# Side-chain changes in a minibinder against an autolytic lysozyme

Target, an autolytic lysozyme from Pseudomonadota: MDFSKPKRPVDRVFLHCSASDSEAHDNIETMRRWHLERGWRDVGYHYFIRKSGELEAGRSLEKVPAAQQGHNTGSIAICLHGLKQEKFTKAQFDTLIALCREIDNSYENQLTFHGHCEVSAKTCPAFDYKAVLGLTEAGDRKNAPASEPQRVEQPILELTAKGAAVAHLQALLSEKLQIDLTIDGHFGQLTKAAVISFQRKKGLVDDGTVGRRTWEELLS

Starting minibinder, 67 residues: DRRRRWRRLLREAAARGPEALVEAHKRLRAEAARVSDADQDFLEDVAFGYFSQFPGYGPSEQPPDYR

Predicted structure:
């Protein structure tokens, strides 16, 4: 299946399972029916991978998924049919690897990959997605080609952070946005608003969190 | 106004239980079909938040074992 980048910003992929090993449920239309019965307007996942490894398209990539509470914006959601770890198939993993490679390549190998369990109390996706995709602790694909100079030791900063890295951030934001932002080393609401403004200007995920891509734009 | 009304109705329905939430969301989704994609996205986001609080109503969950 061909992947084309949606126009909306994306920086993460989340992996899910259907929570069923039933052959009758091994299709995107069952997932769609379940979600429509809950009153959703479409299936919440962008992709579904059958036990056979067959890839099916779900929700339009131009739409934010309905897949992980609080983390849908900026993400693509992929679901594999299955429940028990040992019942996921090599064919499913081969399709997942190929799909994630294609998606990541479209984003210059800058995406991070996560299981639903990283942001919920669930065990979803149940299989060892980190081993399957060869992920670092941060969710980067270990074998992805380097597509840019490595910037070492840039901390992730968000609301309530404090310290020298925050002061550095505030100085960069003041310069790049041509504003008089107080450089006090405290990541408050004004600093968050400035981060969001900068992220929008650069076409980044505008969540107010200063991650790898936001640092890259600030330091360029 | 529309978004405040939708949020209120969904909150009230969720307080009555997941079945009431499903019915309210379906009704509001029918209203939303005549409005912008942004308003439809808003409705779904609010509803998704409430659905995720009920066992069997979140993503990666089978429907409640009932029927």
């Amino acid at each position: 299946m061909d992947f084309s980048k949606p126009k909306r910003p994306v920086d993460r992929v989340f992996l899910h399972c259907s929570a069923s090993d039933s052959e009758a449920h091994d299709n995107i239309e069952t997932m769609r029916r379940w979600h429509l019965e809950r009153g959703w307007r479409d299936v919440g996942y962008h992709y579904f991978i059958r036990k056979s490894g067959e890839l099916e398209a779900g929700r339009s990539l131009e739409k934010v998924p309905a897949a992980q509470q609080g983390h849908n914006t900026g993400s693509i959601a992929i679901c594999l049919h299955g429940l028990k770890q040992e019942k996921f198939t090599k064919a499913q993993f081969d399709t997942l690897i190929a799909l994630c490679r294609e998606i990541d390549n479209s984003y210059e190998n800058q995406l991070t990959f996560h299981g639903h369990c990283e942001v919920s109390a669930k065990t979803c996706p149940a299989f060892d997605y980190k081993a399957v995709l060869g992920l670092t602790e941060a969710g980067d694909r270990k074998n992805a080609p380097a597509s840019e100079p490595q910037r070492v030791e840039q901390p992730i900063l968000e609301l309530t952070a404090k310290g020298a890295a925050v002061a550095h951030l505030q100085a960069l934001l003041s310069e790049k946005l041509q504003i008089d932002l107080t450089i006090d080393g405290h990541f408050g609401q004004l600093t968050k608003a400035a981060v969001i403004s900068f992220q929008r200007k650069k076409g980044l995920v505008d969540d107010g969190t200063v991650g790898r891509r936001t640092w890259e734009e600030l330091l360029s | 106004d529309r978004r405040r009304r939708w949020r209120r109705l969904l909150r009230e329905a969720a307080a009555r239980g997941p079945e009431a939430l499903v019915e309210a969301h379906k009704r509001l989704r029918a209203e939303a079909a005549r409005v912008s994609d942004a308003d439809q996205d808003f409705l779904e986001d609010v509803a998704f938040g409430y659905f995720s609080q009920f066992p069997g109503y979140g993503p990666s969950e089978q429907p409640p074992d009932y029927r």

The site lay mostly in target loops, together with the helix carrying Trp34 and Arg38. Binder helix 2 rested against the target stretch from Glu37 to Arg41. Helix 3 presented acidic side chains to target Arg41, Arg59 and Lys63, and aromatic ones to Trp40. The binder loop that followed reached target His16, Tyr45, Lys122 and Trp34.

All structures and outcomes here were computed, and none was checked by experiment. Each step mutated the template, meaning the best design up to that point.

## 1. Ser60→Asp

Versus the starting design, Ser60→Asp was predicted to bind better. The binder's loop serine had hydrogen-bonded to target His16, Tyr45 and the backbone of Cys17. Aspartate kept the first two partners, traded the third for His116, and nestled against His16 and Cys124. A carboxylate reaches farther than a hydroxyl and offers two accepting oxygens, which probably suited this histidine-lined pocket. Asp60 entered the template.

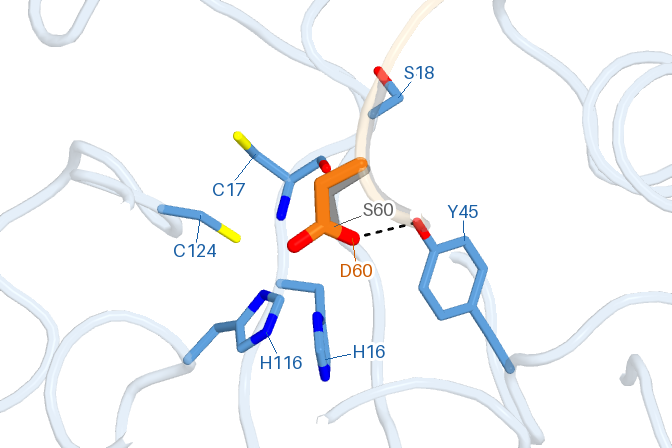
Ser60→Asp, with the old side chain in gray, the new one in orange, and target His16, Cys17, Tyr45, His116 and Cys124 in blue. In every panel, a dashed line is a polar contact in that particular model; a bond that most other predictions lack is treated as absent in the text.

## 2. Val22→Tyr/Asp60→Trp

With Val22→Tyr/Asp60→Trp, predicted affinity fell far below the template's. Binder Val22, in helix 2, had leaned on target Arg38, while Asp60 had bonded to target His16, Tyr45 and His116. The variant could not be placed reliably. Both replacements added bulk, and tryptophan could hardly reproduce the carboxylate's bonds, but the two effects were not separated. The template stayed unchanged.

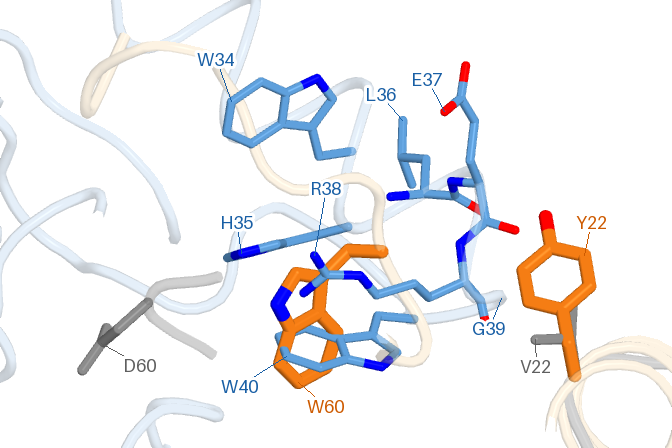
Val22→Tyr/Asp60→Trp laid onto the template's pose, with target residues Trp34 through Trp40.

## 3. Glu61→Tyr

The binder with Glu61→Tyr was expected to hold the target less avidly than the template. In the binder loop, Glu61 had formed a salt bridge with target Lys122 and used its backbone to bond to Arg38. The variant had no dependable binding geometry. Neutral tyrosine could not supply the charge pairing, a plausible reason for the decline. Glu61 was kept.

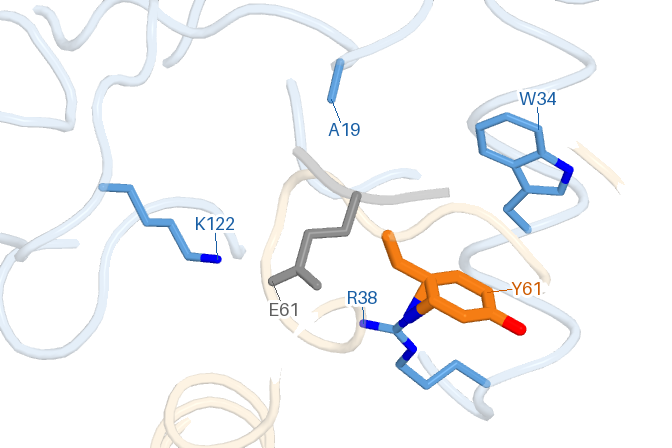
Glu61→Tyr beside target Ala19, Trp34, Arg38 and Lys122.

## 4. Asp41→Gln/Gly58→Gln

Compared with the template, Asp41→Gln/Gly58→Gln was predicted to bind far worse. Binder Asp41, in helix 3, had paired with target Arg41, and the backbone of binder Gly58 had bonded to target Arg38. How the variant sat remained uncertain. One mutation removed a complementary charge, while the other put a side chain where the loop may have needed glycine's small size or flexibility. Either could have been responsible, and neither was retained.

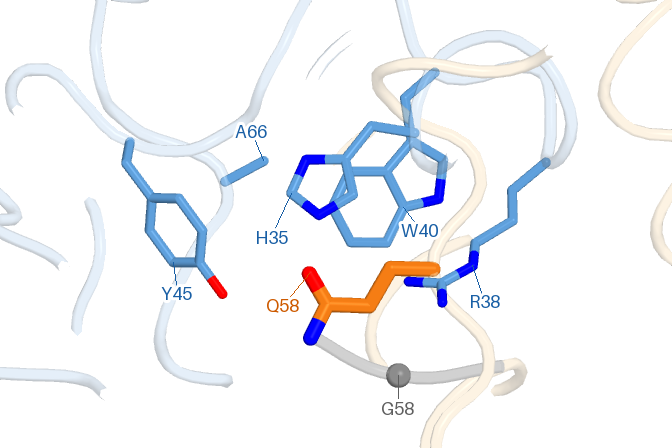
Gly58→Gln laid onto the template's pose, near target His35, Arg38, Trp40, Tyr45 and Ala66.

## 5. Pro59→Leu/Asp60→Asn

With Pro59→Leu/Asp60→Asn, modelled affinity stayed about level with the template's. Binder Pro59 had touched target Trp40 and Ala67, with a bond from its backbone to Lys122. Leucine instead lay against His35, Trp40 and Ala66, and its backbone bonded to His35. Binder Asn60 preserved the hydrogen bonds to target His16, Tyr45 and His116 but lost aspartate's close packing.

Helix 2 contacts also shifted: binder Lys26 met target Glu37, and binder Arg29 approached the like-charged target Arg41. Hydrogen bonding may have mattered more than charge at position 60, although a gain from one mutation could have hidden a loss from the other. The template kept Pro59 and Asp60.

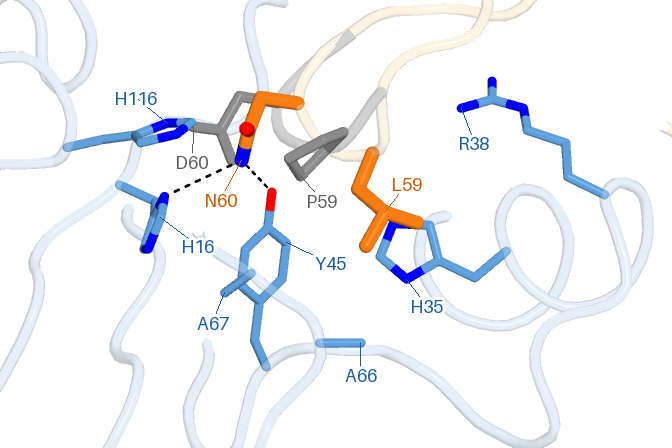
Pro59→Leu/Asp60→Asn among target His16, His35, Tyr45, Ala66, Ala67 and His116.

## 6. Phe48→His

The Phe48→His variant was expected to bind much less avidly than the template. From helix 3, binder Phe48 had covered target Trp40 and the loop from Ala66 to Gln69. No trustworthy complex emerged with histidine. Its smaller, rigid ring may have surrendered nonpolar contact without bringing its nitrogens within reach of useful partners. The mutation was set aside.

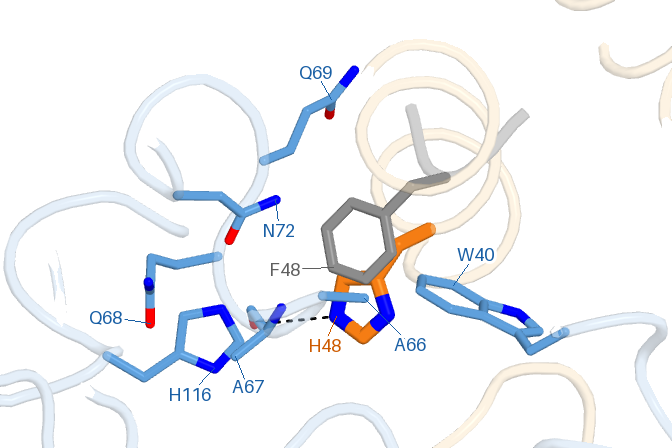
Phe48→His with target Trp40, Ala66 through Gln69, and Asn72.

## 7. Phe48→Gln

Versus the template, Phe48→Gln was predicted to bind better. Glutamine touched less of the target loop than phenylalanine had, but it stayed against Trp40 and Gln69 and added hydrogen bonds to Asn72 and the Gln69 backbone. Elsewhere, binder Lys26 and Asp41 gained contact with target Glu37 and Val64, respectively, while binder Pro59 let go of target Trp40 and Lys122.

The contrast with histidine suggested that polarity alone was insufficient. A flexible amide could probably align its donor and acceptor with this loop in a way the ring could not. Gln48 joined the template.

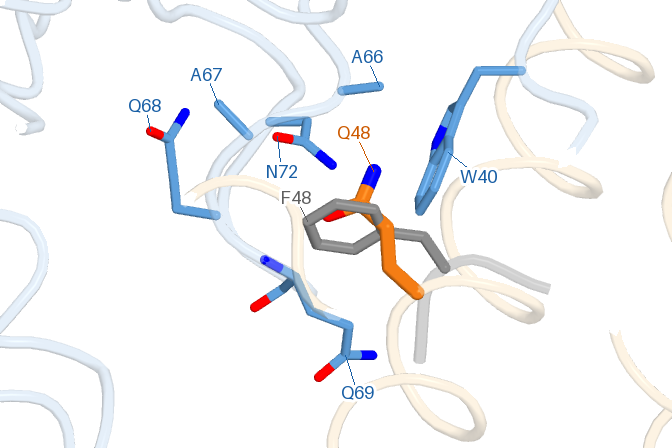
Phe48→Gln with target Trp40, Ala66 through Gln69, and Asn72.

## 8. His25→Phe/Asp41→Asn

For His25→Phe/Asp41→Asn, computed affinity dropped sharply from the template's. Binder His25 had bonded to the backbone of target Arg38 and rested on Gly39 and Trp40. Binder Asp41 had formed a salt bridge with target Arg41 and touched Val64. The variant's placement was unresolved. Each mutation roughly preserved shape while removing a polar feature, a hydrogen-bonding ring in one case and a charge in the other, so either loss may have mattered. Both mutations were dropped.

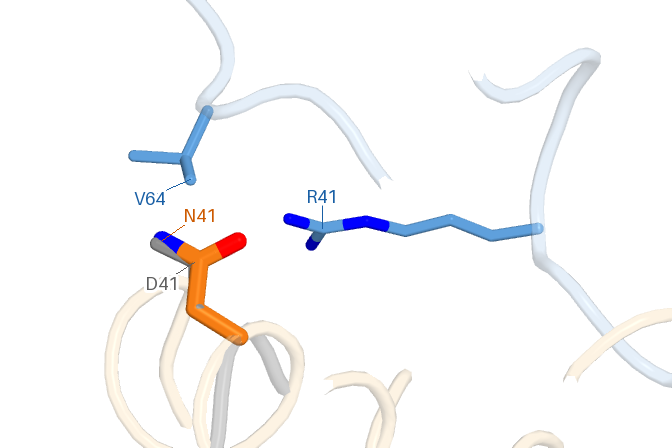
Asp41→Asn laid onto the template's pose, beside target Arg41 and Val64.

## 9. Asp65→Glu

The binder with Asp65→Glu was expected to engage the target more avidly than the template. Asp65, in the binder's terminal loop, had made no consistent contact. Glutamate came near target Glu37, a like-charge approach that did not explain the gain. However, neighboring binder Tyr66 now settled against the target's His25 and Trp34, so the benefit may have come indirectly through aromatic packing. Glu65 was carried forward.

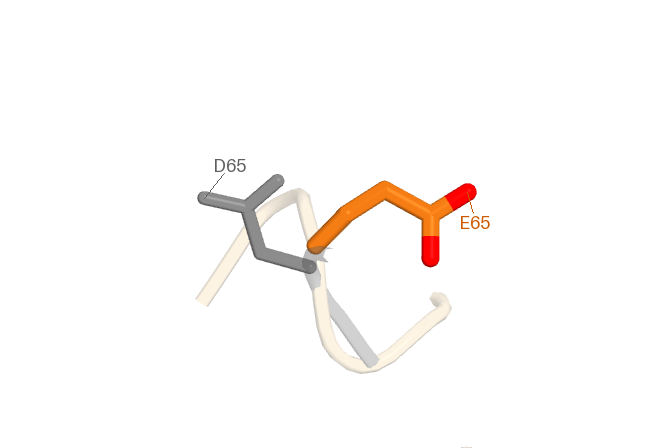
Asp65→Glu, with no target residue near enough to be drawn.

## 10. Gly49→Thr

Against the template, Gly49→Thr was predicted to bind far worse. Binder Gly49, in helix 3, had only grazed target Gln69, whereas threonine hydrogen-bonded to it. The contacts therefore did not account for the loss. A β-branched side chain might have strained the helix or its fit, and an extra hydrogen bond was evidently no guarantee of improvement. Gly49 remained.

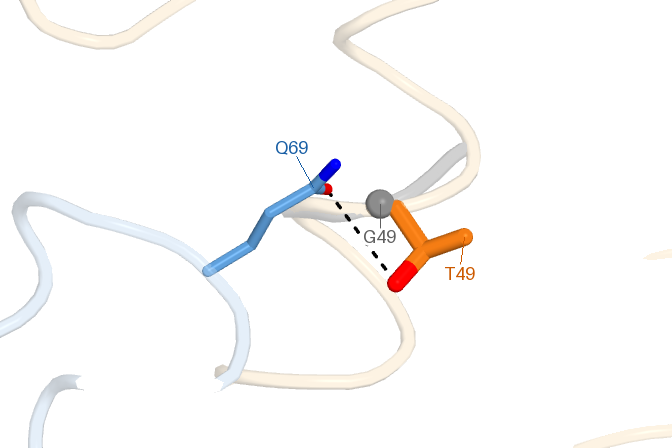
Gly49→Thr next to target Gln69.

## 11. Lys26→Arg/Gln62→Leu

With Lys26→Arg/Gln62→Leu, predicted affinity was greatly diminished relative to the template. Binder Lys26 had lain against target Glu37. Binder Gln62 had bonded to the backbone of target Ala19 and touched Ala19, Ser20 and Trp34. No reliable arrangement was obtained for the variant. Arginine kept the charge but enlarged the tip of the side chain, and leucine removed an amide. This step alone could not apportion the loss, and the pair was not adopted.

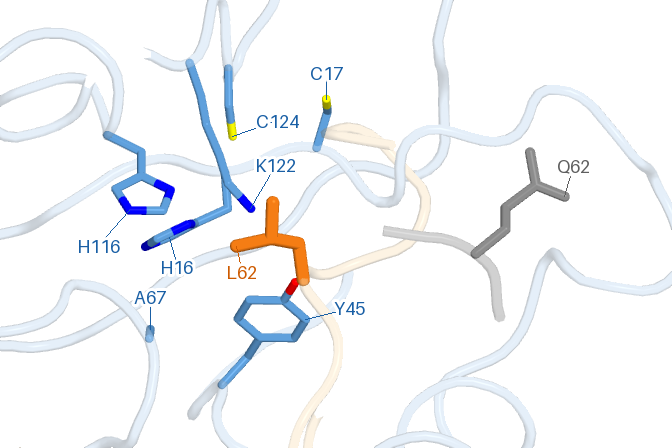
Gln62→Leu laid onto the template's pose, with target His16, Cys17, Tyr45, His116, Lys122 and Cys124.

## 12. Pro63→Asp

The Pro63→Asp variant was expected to bind less avidly than the template. Binder Pro63 had sat against target Trp34, whereas aspartate merely brushed Ala19. Some contacts formed elsewhere, but binder Gln62 lost its bond to target Ala19 and binder Tyr66 left target His25. Proline probably offered both a nonpolar surface for the indole ring and a restraint on the loop. It stayed in the template.

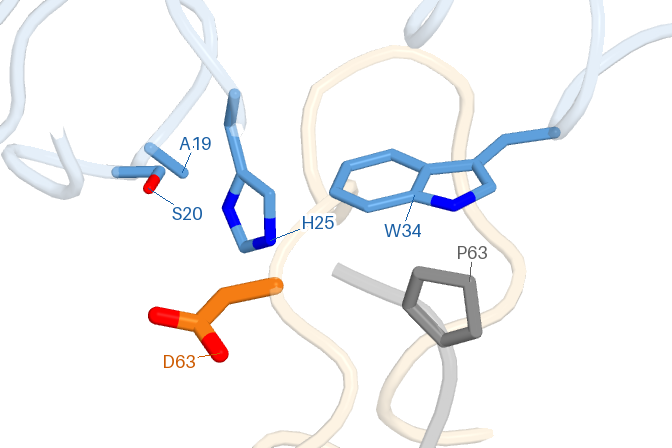
Pro63→Asp, with the old binder laid onto the new pose, near target Ala19, Ser20, His25 and Trp34.

## 13. Arg29→Phe

Versus the template, Arg29→Phe was predicted to bind worse. At this helix 2 position, both side chains lay against target Arg41. With phenylalanine, binder His25, Lys26 and Glu44 lost their packing against target Gly39, Glu37 and Trp40, respectively, although binder Gln48 and Tyr57 gained hydrogen bonds. The rigid ring may have disturbed its neighbors enough to outweigh any relief of repulsion between the arginines. The template was unchanged.

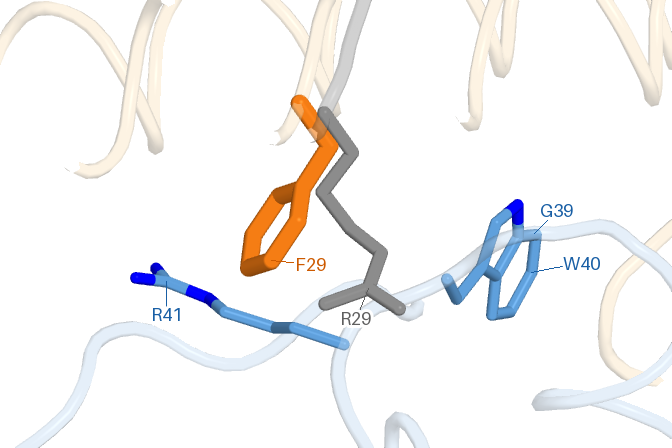
Arg29→Phe beside target Gly39, Trp40 and Arg41.

## 14. Tyr57→Arg/Glu61→Asp

For Tyr57→Arg/Glu61→Asp, modelled affinity was far lower than the template's. Binder Tyr57 had made only glancing contact with target Arg38, while binder Glu61 had engaged both Arg38 and Lys122. The variant could not be positioned with confidence. The new arginine might have repelled target Arg38, or the shorter aspartate might have failed to reach Lys122. Neither effect was isolated, and neither mutation was kept.

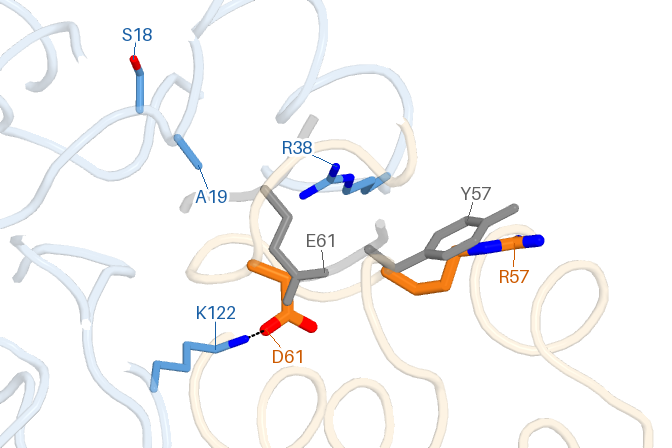
Tyr57→Arg/Glu61→Asp with target Ser18, Ala19, Arg38 and Lys122.

## 15. Arg29→Met/Gln62→Leu

The binder with Arg29→Met/Gln62→Leu was expected to hold the target more avidly than the template. Binder Met29 maintained the contact with target Arg41, although binder Gln40 lost its hydrogen bond to that residue. Binder Leu62 gave up glutamine's contacts with target Ala19 and Ser20 but remained against Trp34.

Methionine may have removed charge repulsion while fitting more easily than phenylalanine, and leucine may have suited the indole surface. Neither could be credited alone. Because Leu62 was compatible with a gain here, Lys26→Arg became the likelier cause of the loss in step 11. Met29 and Leu62 were both retained.

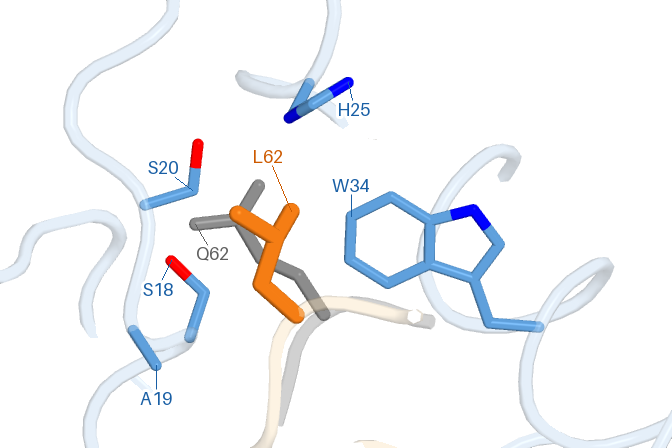
Gln62→Leu near target Ser18, Ala19, Ser20, His25 and Trp34.

## The resulting design and the target's preferences

The best design overall came from step 15: DRRRRWRRLLREAAARGPEALVEAHKRLMAEAARVSDADQDFLEDVAQGYFSQFPGYGPDELPPEYR

It carried Arg29→Met/Phe48→Gln/Ser60→Asp/Gln62→Leu/Asp65→Glu and was predicted to bind far better than the start, with a confidently modelled interface.

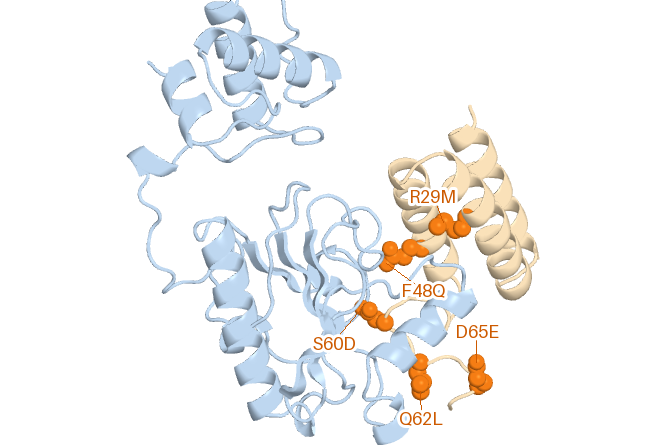
The whole final complex, with the target in pale blue, the binder in pale orange, and side chains that differ from the start as orange spheres.

Along the helices, the predictions favored a binder with acidic Asp37, Asp41 and Glu44 facing the target's basic patch of Arg41, Arg59 and Lys63. They favored a flexible amide at position 48 for target Gln69 and Asn72, with glycine beside it at 49. The best design also kept binder His25 and Lys26 against the target stretch from Glu37 to Trp40 and placed neutral, flexible methionine at 29. Support for these three residues and for Asp41 came only from paired mutations, and Asp37 and Glu44 were never varied.

In the binder loop, the predictions favored a compact hydrogen-bonding side chain at 60 for target His16, Tyr45 and His116, and glutamate at 61 for target Lys122. Binder Leu62, Pro63 and Tyr66 supplied nonpolar cover for target Trp34, perhaps helped by glutamate at 65. The predictions argued against phenylalanine at 29, histidine at 48, threonine at 49, tyrosine at 61 and aspartate at 63, and less certainly against added bulk at 22, 26, 58 or 60 and loss of the charge at 41.